Shaping a minibinder against vacuolar protein-sorting-associated protein 25

The binder covered a surface of helices and loops near the target's N-terminus, where prolines and aromatic rings lay beside a helix rich in serine and threonine. The target was vacuolar protein-sorting-associated protein 25 from Dothideomycetes fungi.

Target sequence: MATASPLPSNFSTSSTLPPTTTQPAASTGFQFPPHYSFPPFFTLQPTASTRSSQLLSWSTLIQSYCRHHRIFTLSLIDALETPLFNNTALRRRLSLRDAKTILTWMSTPEGGNRVEFINASKSKKAAVEEEGGRCWIFWRRPEEWSAVLEEWVDRTGQKGTVLTLYEIVEGDASRKEEFWGMDLELLMRSLGVSVKRGKAQIFGGEGSEGVKFF

Starting minibinder, 92 residues: DDDDEDEDYNPTEEELKIFLTPGLTFSQIQQAFEEIYRRNGSHTPEGRRRYRRMKRAMKQMKRAMKQLARERRREKRRRHHGKDRKDRKDRR

Computed backbone of the complex, before any changes:
């Protein structure tokens, strides 16, 4: 466990996050919509109109589930065994093909660009199966996170101060915020949007970055 | 067989739209299906057979929703009970 192999979960269990909050748990506290319990929901329908509605419903469910559990990345293979894609009460699970279809649709403009696949290999065909469809789930995209961070800094009176990246994602002042526990890569992408808009400036070197909002 | 037929309920576009409508309760969904059946399906054997499949799917749905609600309540109690014990030990 501590050596080198982190849990292949929907949420990273790196040393920067409390392990107990990242263990795969039943979907306790998350209220699934009624159609999650409707057996045909777990098989994508072939009719174009029906399929589009179903894709949208799955996209909404995936985003709200990930928002509720503070999940920023998803391993497709692992997710097939979680309550997100596996309704044990109904004894129904999304097939790998259908789950991939949904996530792929979410990665297009039609799907709102709510998914971005992470290509760990980038080259090797043999690594495609191990790549597993790991992806970002953008229940907020970097542009939207940029606005959330700017609003938080303004609301808490922290404009003009230098905040470390760790103060933002692990700090006590941000513990109740939806970005608490965010991957630093996503944070940096989100801050980059604020920098391009002249609302923030990033300081320091890799591993000790700080940000100041204006 | 019977199990295969139960798993073969394929909703019409109208029926799926009802299931996917946000904010509807189980009772509202059930009422909407009864209305569709009364309007369209009650006059033919195919409609009645299709209605039986839909009713079985709705029963499955209700059971699953109840199970999920029970699990959600049990987990809340376990987390609350565990927090109370930990808080007492920390106070000493």
């Amino acid at each position: 466990m501590a050596t080198a192999s982190p849990l292949p979960s929907n949420f990273s269990t790196s040393s920067t996050l409390p392990p107990t909050t990242t263990q795969p748990a039943a979907s306790t506290g998350f209220q699934f919509p009624p159609h999650y319990s409707f057996p045909p929901f777990f098989t994508l329908q072939p009719t174009a109109s029906t399929r589009s509605s179903q894709l949208l419903s799955w996209s909404t469910l995936i985003q709200s589930y990930c928002r509720h559990h503070r999940i920023f990345t998803l391993s497709l293979i692992d997710a097939l065994e979680t309550p997100l894609f596996n309704n044990t009460a109904l004894r129904r699970r999304l097939s790998l093909r259908d789950a991939k279809t949904i996530l792929t649709w979410m990665s297009t403009p039609e799907g709102g660009n709510r998914v971005e696949f992470i290509n760990a290999s980038k080259s090797k065909k043999a690594a495609v199966e191990e790549e597993g469809g790991r992806c970002w789930i953008f229940w907020r995209r970097p542009e939207e996170w940029s606005a959330v961070l700017e609003e938080w800094v303004d609301r808490t009176g922290q404009k003009g101060t230098v905040l470390t990246l760790y103060e933002i994602v692990e700090g006590d002042a941000s513990r109740k915020e939806e970005f608490w526990g965010m991957d630093l890569e996503l944070l940096m992408r989100s801050l980059g949007v604020s920098v391009k808009r002249g609302k923030a400036q990033i300081f320091g070197g890799e591993g000790s970055e700080g940000v100041k909002f204006f | 067989d019977d199990d295969d037929e139960d798993e073969d309920y394929n909703p019409t576009e109208e029926e799926l739209k009802i299931f996917l409508t946000p904010g509807l309760t189980f009772s509202q969904i059930q009422q909407a299906f009864e209305e569709i059946y009364r309007r369209n399906g009650s006059h033919t054997p195919e409609g009645r057979r299709r209605y039986r499949r839909m009713k079985r799917a709705m029963k499955q749905m209700k059971r699953a929703m109840k199970q999920l609600a029970r699990e959600r309540r049990r987990e809340k109690r376990r987390r609350h009970h565990g927090k109370d014990r930990k808080d007492r030990k920390d106070r000493r």

At the start, a binder loop carrying Y9 and P11 lay against the target's F38. The binder's second helix met target residues including H35, S49 and T50, while its fourth helix contacted the target between G29 and P39 and at A89 and L90. Nothing was measured in a laboratory: every structure and outcome here was computed. Each variant was made from, and compared with, the best design so far.

1. E13→L, in the binder's second helix, was predicted to diminish binding. The glutamate had hydrogen-bonded to the target's S49, whereas leucine could only rest against that serine. Binder F19 also lost its backbone hydrogen bond to target H35, and binder L20 left target F41, although binder P11 reached target Q45. The starting design was retained.

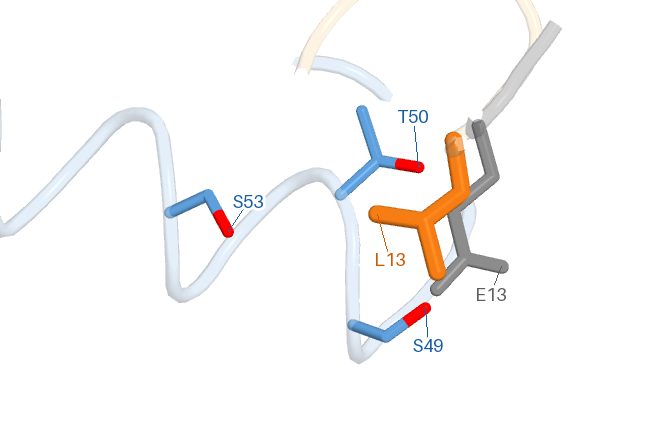
E13→L is shown near target S49, T50 and S53, with the old side chain gray, the new one orange and target residues blue. Each close-up shows one of several predicted models, with close polar atoms joined by dashes; the text goes by what most predictions agree on, which may be fewer bonds.

2. At the same position, E13→P was predicted to be harmless, and was not adopted. Proline only grazed the target's T47, S49 and T50. The hydrogen bonds to target S49 and H35 disappeared here too, so their loss alone could not explain the leucine result.

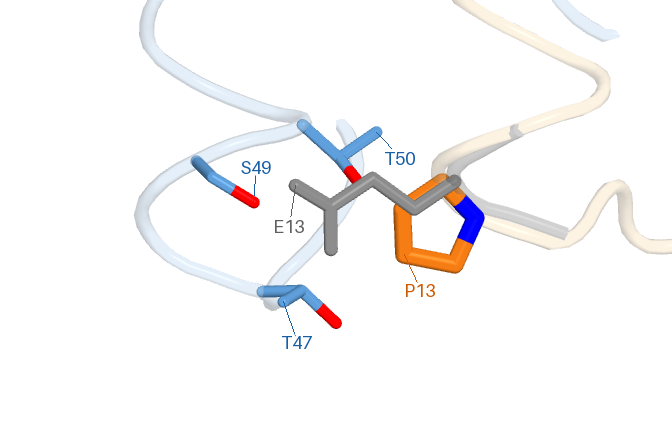
E13→P is shown with target T47, S49 and T50.

3. A57→K, in the fourth helix, came out behind in the prediction. Alanine had lightly brushed the target's F38 and P39, but lysine found no lasting partner. The binder shifted, its P11 leaving target P40 and its E13 trading target S49 for T47 and T50. A charged side chain was probably a poor match for this nonpolar patch.

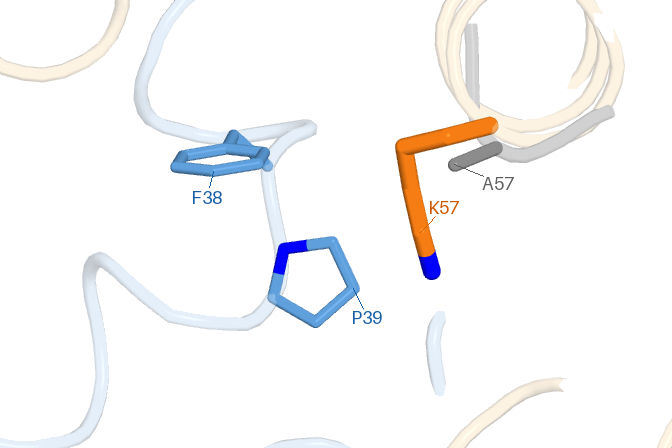
A57→K is shown by target F38 and P39, with the old binder laid onto the new pose.

4. Together, A64→E and R72→I in the fourth helix came out about level in the prediction. Alanine had sat against the target's A89 and L90, while glutamate only skimmed S37 and L90. Isoleucine gave up arginine's hydrogen bond to the target's G29 backbone and lay against G29 and F32. The pose also moved, and the separate effects remained unknown. Neither mutation was kept.

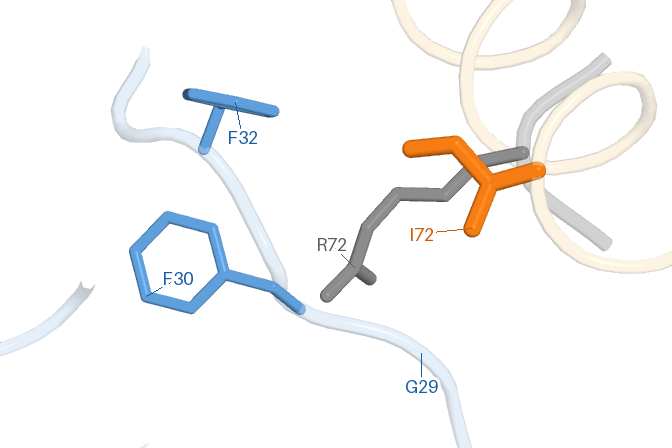
R72→I is shown with target G29, F30 and F32, the old binder overlaid on the new pose.

5. The fourth-helix variant L68→Q underperformed in silico. Both side chains lay against the target's Y36, though binder F19 again lost its backbone hydrogen bond to target H35. An amide may have suited the aromatic ring less well than leucine did, but the contacts offered no firm explanation.

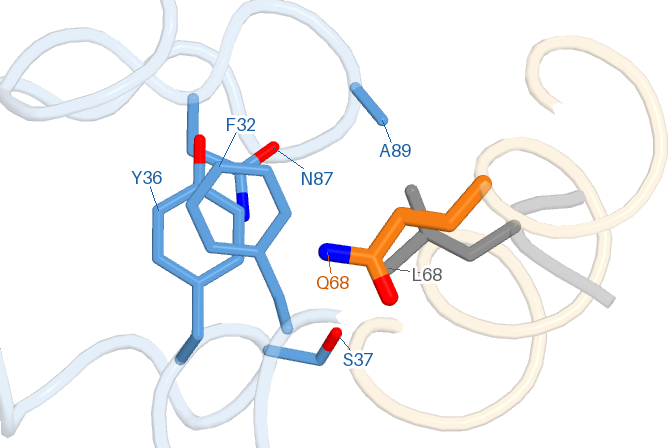
L68→Q is shown among target F32, Y36, S37, N87 and A89.

6. P11→I, in the loop before the second helix, was predicted to boost binding. Isoleucine preserved proline's contacts with the target's F38 and P40, and added both packing and a backbone hydrogen bond to Q45. As the pose shifted, binder Y9 moved from target F38 to P39 and T43 and formed its own backbone bond to Q45. Unlike proline, isoleucine has a backbone NH and no ring restraining the chain, which may have helped the loop settle along the target. This variant became the best design so far.

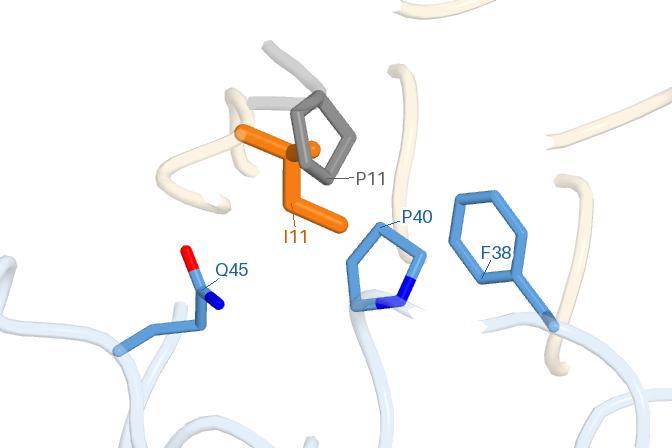
P11→I is shown with target F38, P40 and Q45.

7. For N10→H, next door in the loop, the predicted effect was neutral. Histidine leaned on the target's P46 just as asparagine had, and the loss of a backbone hydrogen bond from binder E13 to target T50 carried no evident cost. Asparagine stayed.

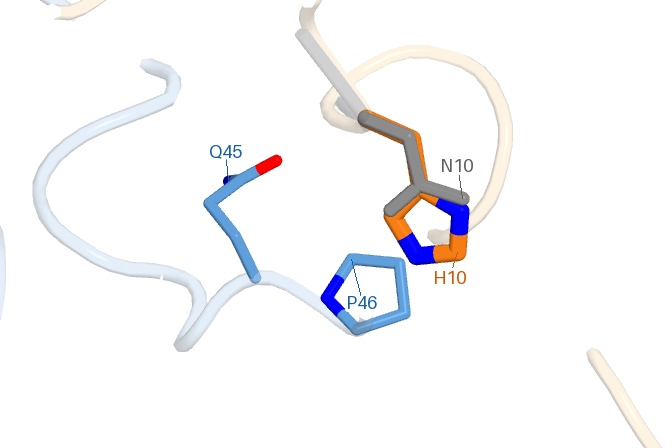
N10→H is shown beside target Q45 and P46.

8. Q67→R, in the fourth helix, left predicted binding essentially unchanged. Either side chain lay against the target's A89, whose methyl group offered nothing for a positive charge to pair with. The mutation was not carried forward.

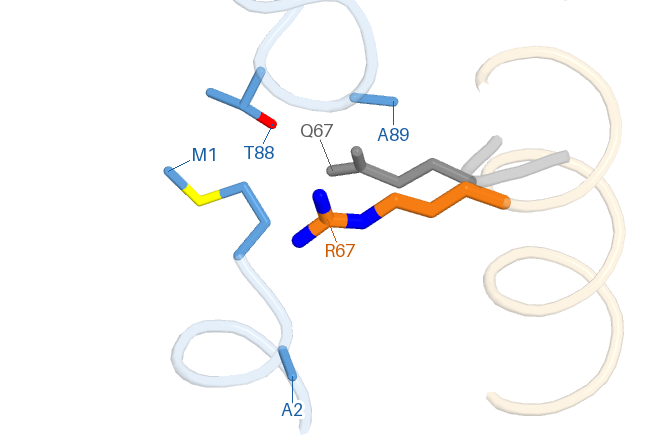
Q67→R is shown with target M1, A2, T88 and A89, the old binder overlaid on the new pose.

9. The second-helix pair F19→R and L20→F was predicted to be very harmful. Phenylalanine had rested on the target's F38 and made a backbone hydrogen bond to H35, while leucine had touched H35, S53 and S57. The variant could not be placed reliably, so its new contacts were unknown. Charge beside target F38 or crowding by the new ring could have been responsible, but the two were not tested apart.

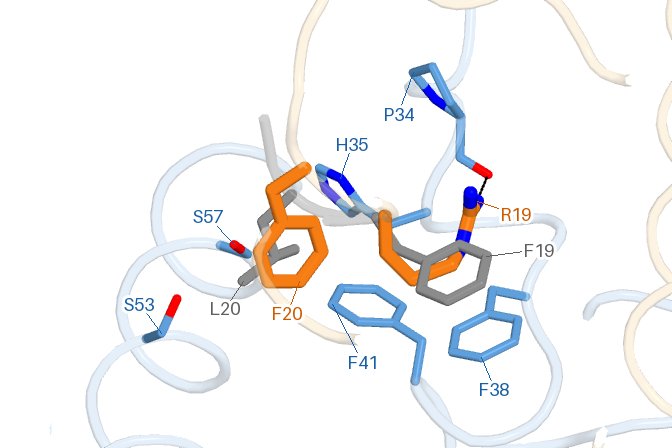
F19→R and L20→F are shown with target P34, H35, F38, F41, S53 and S57.

10. With K17→T in the second helix and E75→N in the fourth, the predicted effect was negative. Lysine had just reached the target's S53, and glutamate had lain against T28. Neither shorter replacement held a stable contact. Binder Y9 also lost its packing against target T43, as did binder E13 against target S49. Reduced reach was a plausible cause, though neither mutation could be singled out.

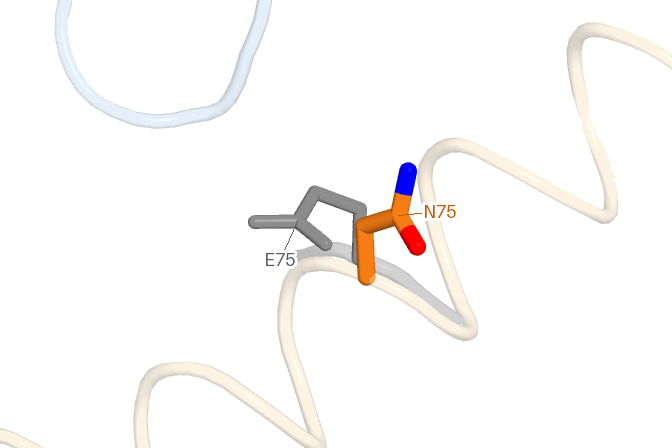
E75→N is shown with the old binder laid onto the new pose and no target residue near enough to draw.

11. Combining F19→L in the second helix with A57→L in the fourth outperformed the best design so far in silico. Binder L19 kept the backbone bond to target H35 and the contact with F38. Binder L57 spanned target F38, P39 and P40, where alanine had met only P39. In the shifted pose, binder I29 reached target P34, and binder Y9 and F33 met target F38, with Y9 giving up target P39, T43 and Q45. Fuller nonpolar coverage probably helped, but the credit belonged to the pair. Both mutations were carried forward alongside I11.

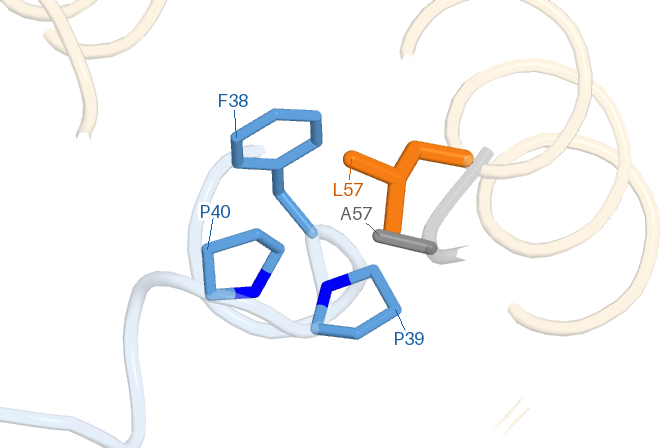
A57→L is shown with target F38, P39 and P40.

12. R88→S, in the fifth helix, made no appreciable difference to the prediction. Neither residue had a persistent contact with the target, consistent with a position outside the interface. Arginine remained.

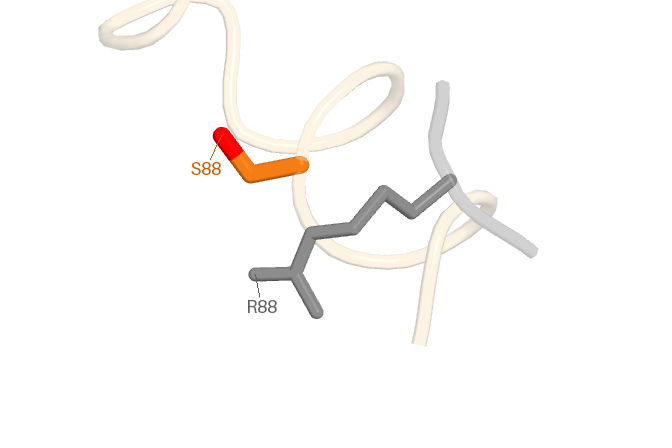
R88→S is shown with the old binder overlaid on the new pose and no target residue within drawing range.

13. The fourth-helix mutation Q67→E was predicted to be harmless, and was not kept. Glutamate touched the target's A89 as glutamine had. Neutral, positive and negative side chains had now performed alike here, suggesting that charge mattered little to this contact.

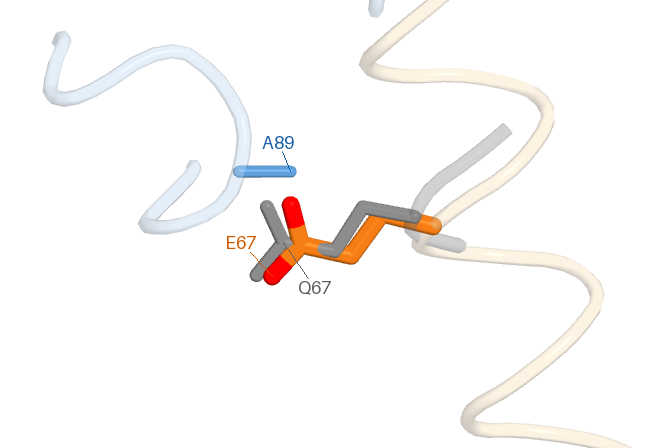
Q67→E is shown beside target A89.

14. One residue along, L68→T came out roughly even in the prediction. Threonine met the target's F32 in place of Y36, and binder L20 gained contact with target S53. Glutamine's earlier setback therefore did not seem to reflect a ban on polar groups. A small, branched residue may have found an alternative fit, although the surrounding design had also changed. Leucine was retained.

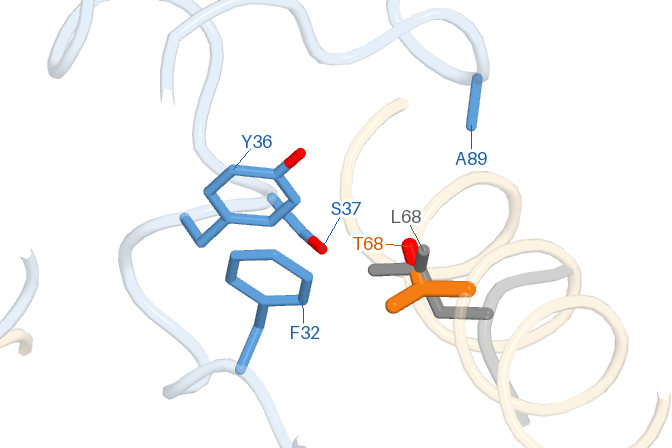
L68→T is shown with target F32, Y36, S37 and A89.

15. The loop mutations Y9→E and I11→F together performed on a par with the best design so far in silico. Phenylalanine kept isoleucine's contacts and extended to the target's F41, T50 and Q54. Glutamate exchanged tyrosine's contacts with target F38 and P40 for T43 and a backbone bond to Q45. The pose moved, giving binder E13 hydrogen bonds to target T50 and S53 but costing binder L19 its bond to target H35. Gains and losses may have cancelled, and the pair was not adopted.

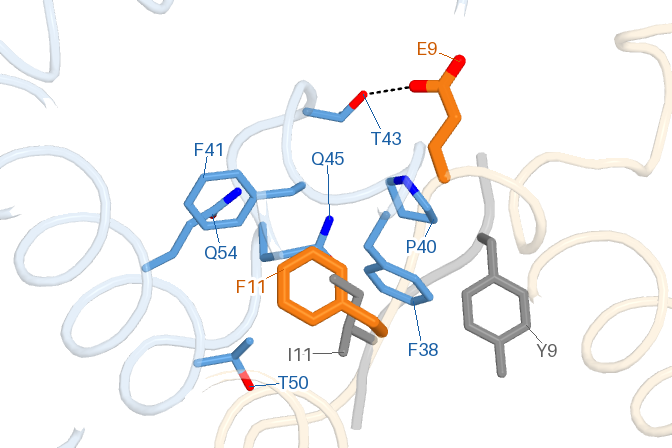
Y9→E and I11→F are shown with target F38, P40, F41, T43, Q45, T50 and Q54.

16. I11→N, in the same loop, came out far behind in the prediction. Isoleucine had engaged the target's F38, P40 and Q45, but asparagine held none of them, and the backbone bond to Q45 vanished too. The binder shifted, and its Y9 left target F38. Because asparagine also has a backbone NH, the result suggested that a nonpolar side chain was needed to seat the loop.

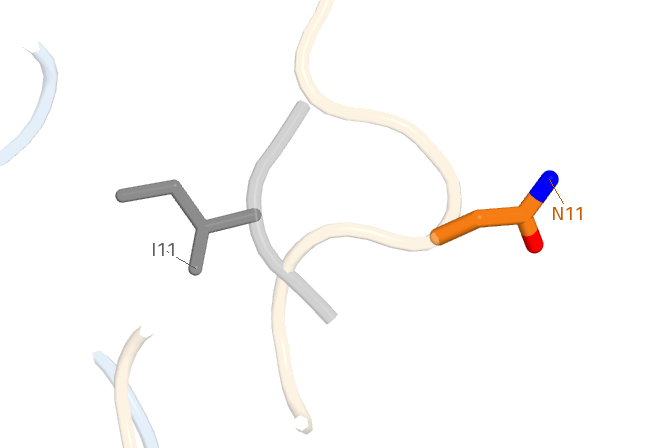
I11→N is shown with the old binder laid onto the new pose and no target residue close enough to draw.

The best design overall was variant 11, carrying P11→I, F19→L and A57→L. It came out far ahead of the starting design in the prediction, and its interface was modelled with confidence.

Final sequence: DDDDEDEDYNITEEELKILLTPGLTFSQIQQAFEEIYRRNGSHTPEGRRRYRRMKRLMKQMKRAMKQLARERRREKRRRHHGKDRKDRKDRR

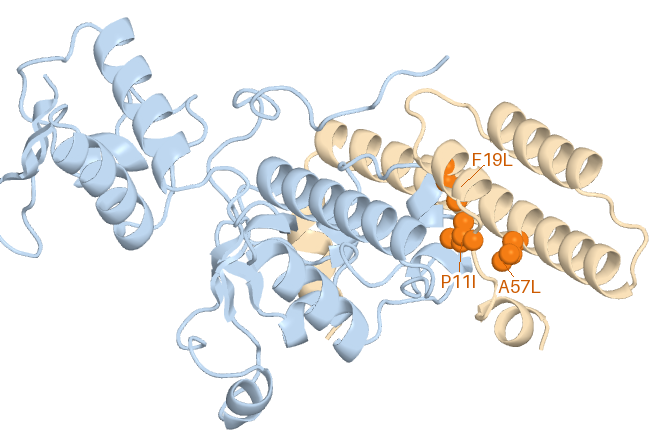
The whole final complex is shown with the target pale blue, the binder pale orange and the side chains that differ from the start as orange spheres.

The predictions favored a binder that surrounded the target's F38, P39 and P40 with nonpolar side chains. The clearest preference was at binder position 11, for a sizeable hydrophobic residue whose backbone could bond to target Q45: isoleucine served, and phenylalanine was tolerated alongside E9. Leucines at binder positions 19 and 57 were favored as a pair. Binder L16 and L20 covered the target's serine- and threonine-rich helix, and binder M61 and M65 covered target P34, though none of these was tested alone. Binder positions 10, 67 and 88 accepted the replacements tried, while 13 and 68 were selective, disfavoring leucine and glutamine respectively. The predictions also argued against shortening binder residues 17 and 75 together. Above all, they discouraged polar or charged replacements at the central binder positions facing target F38: asparagine at 11, lysine at 57, and arginine at 19 combined with phenylalanine at 20.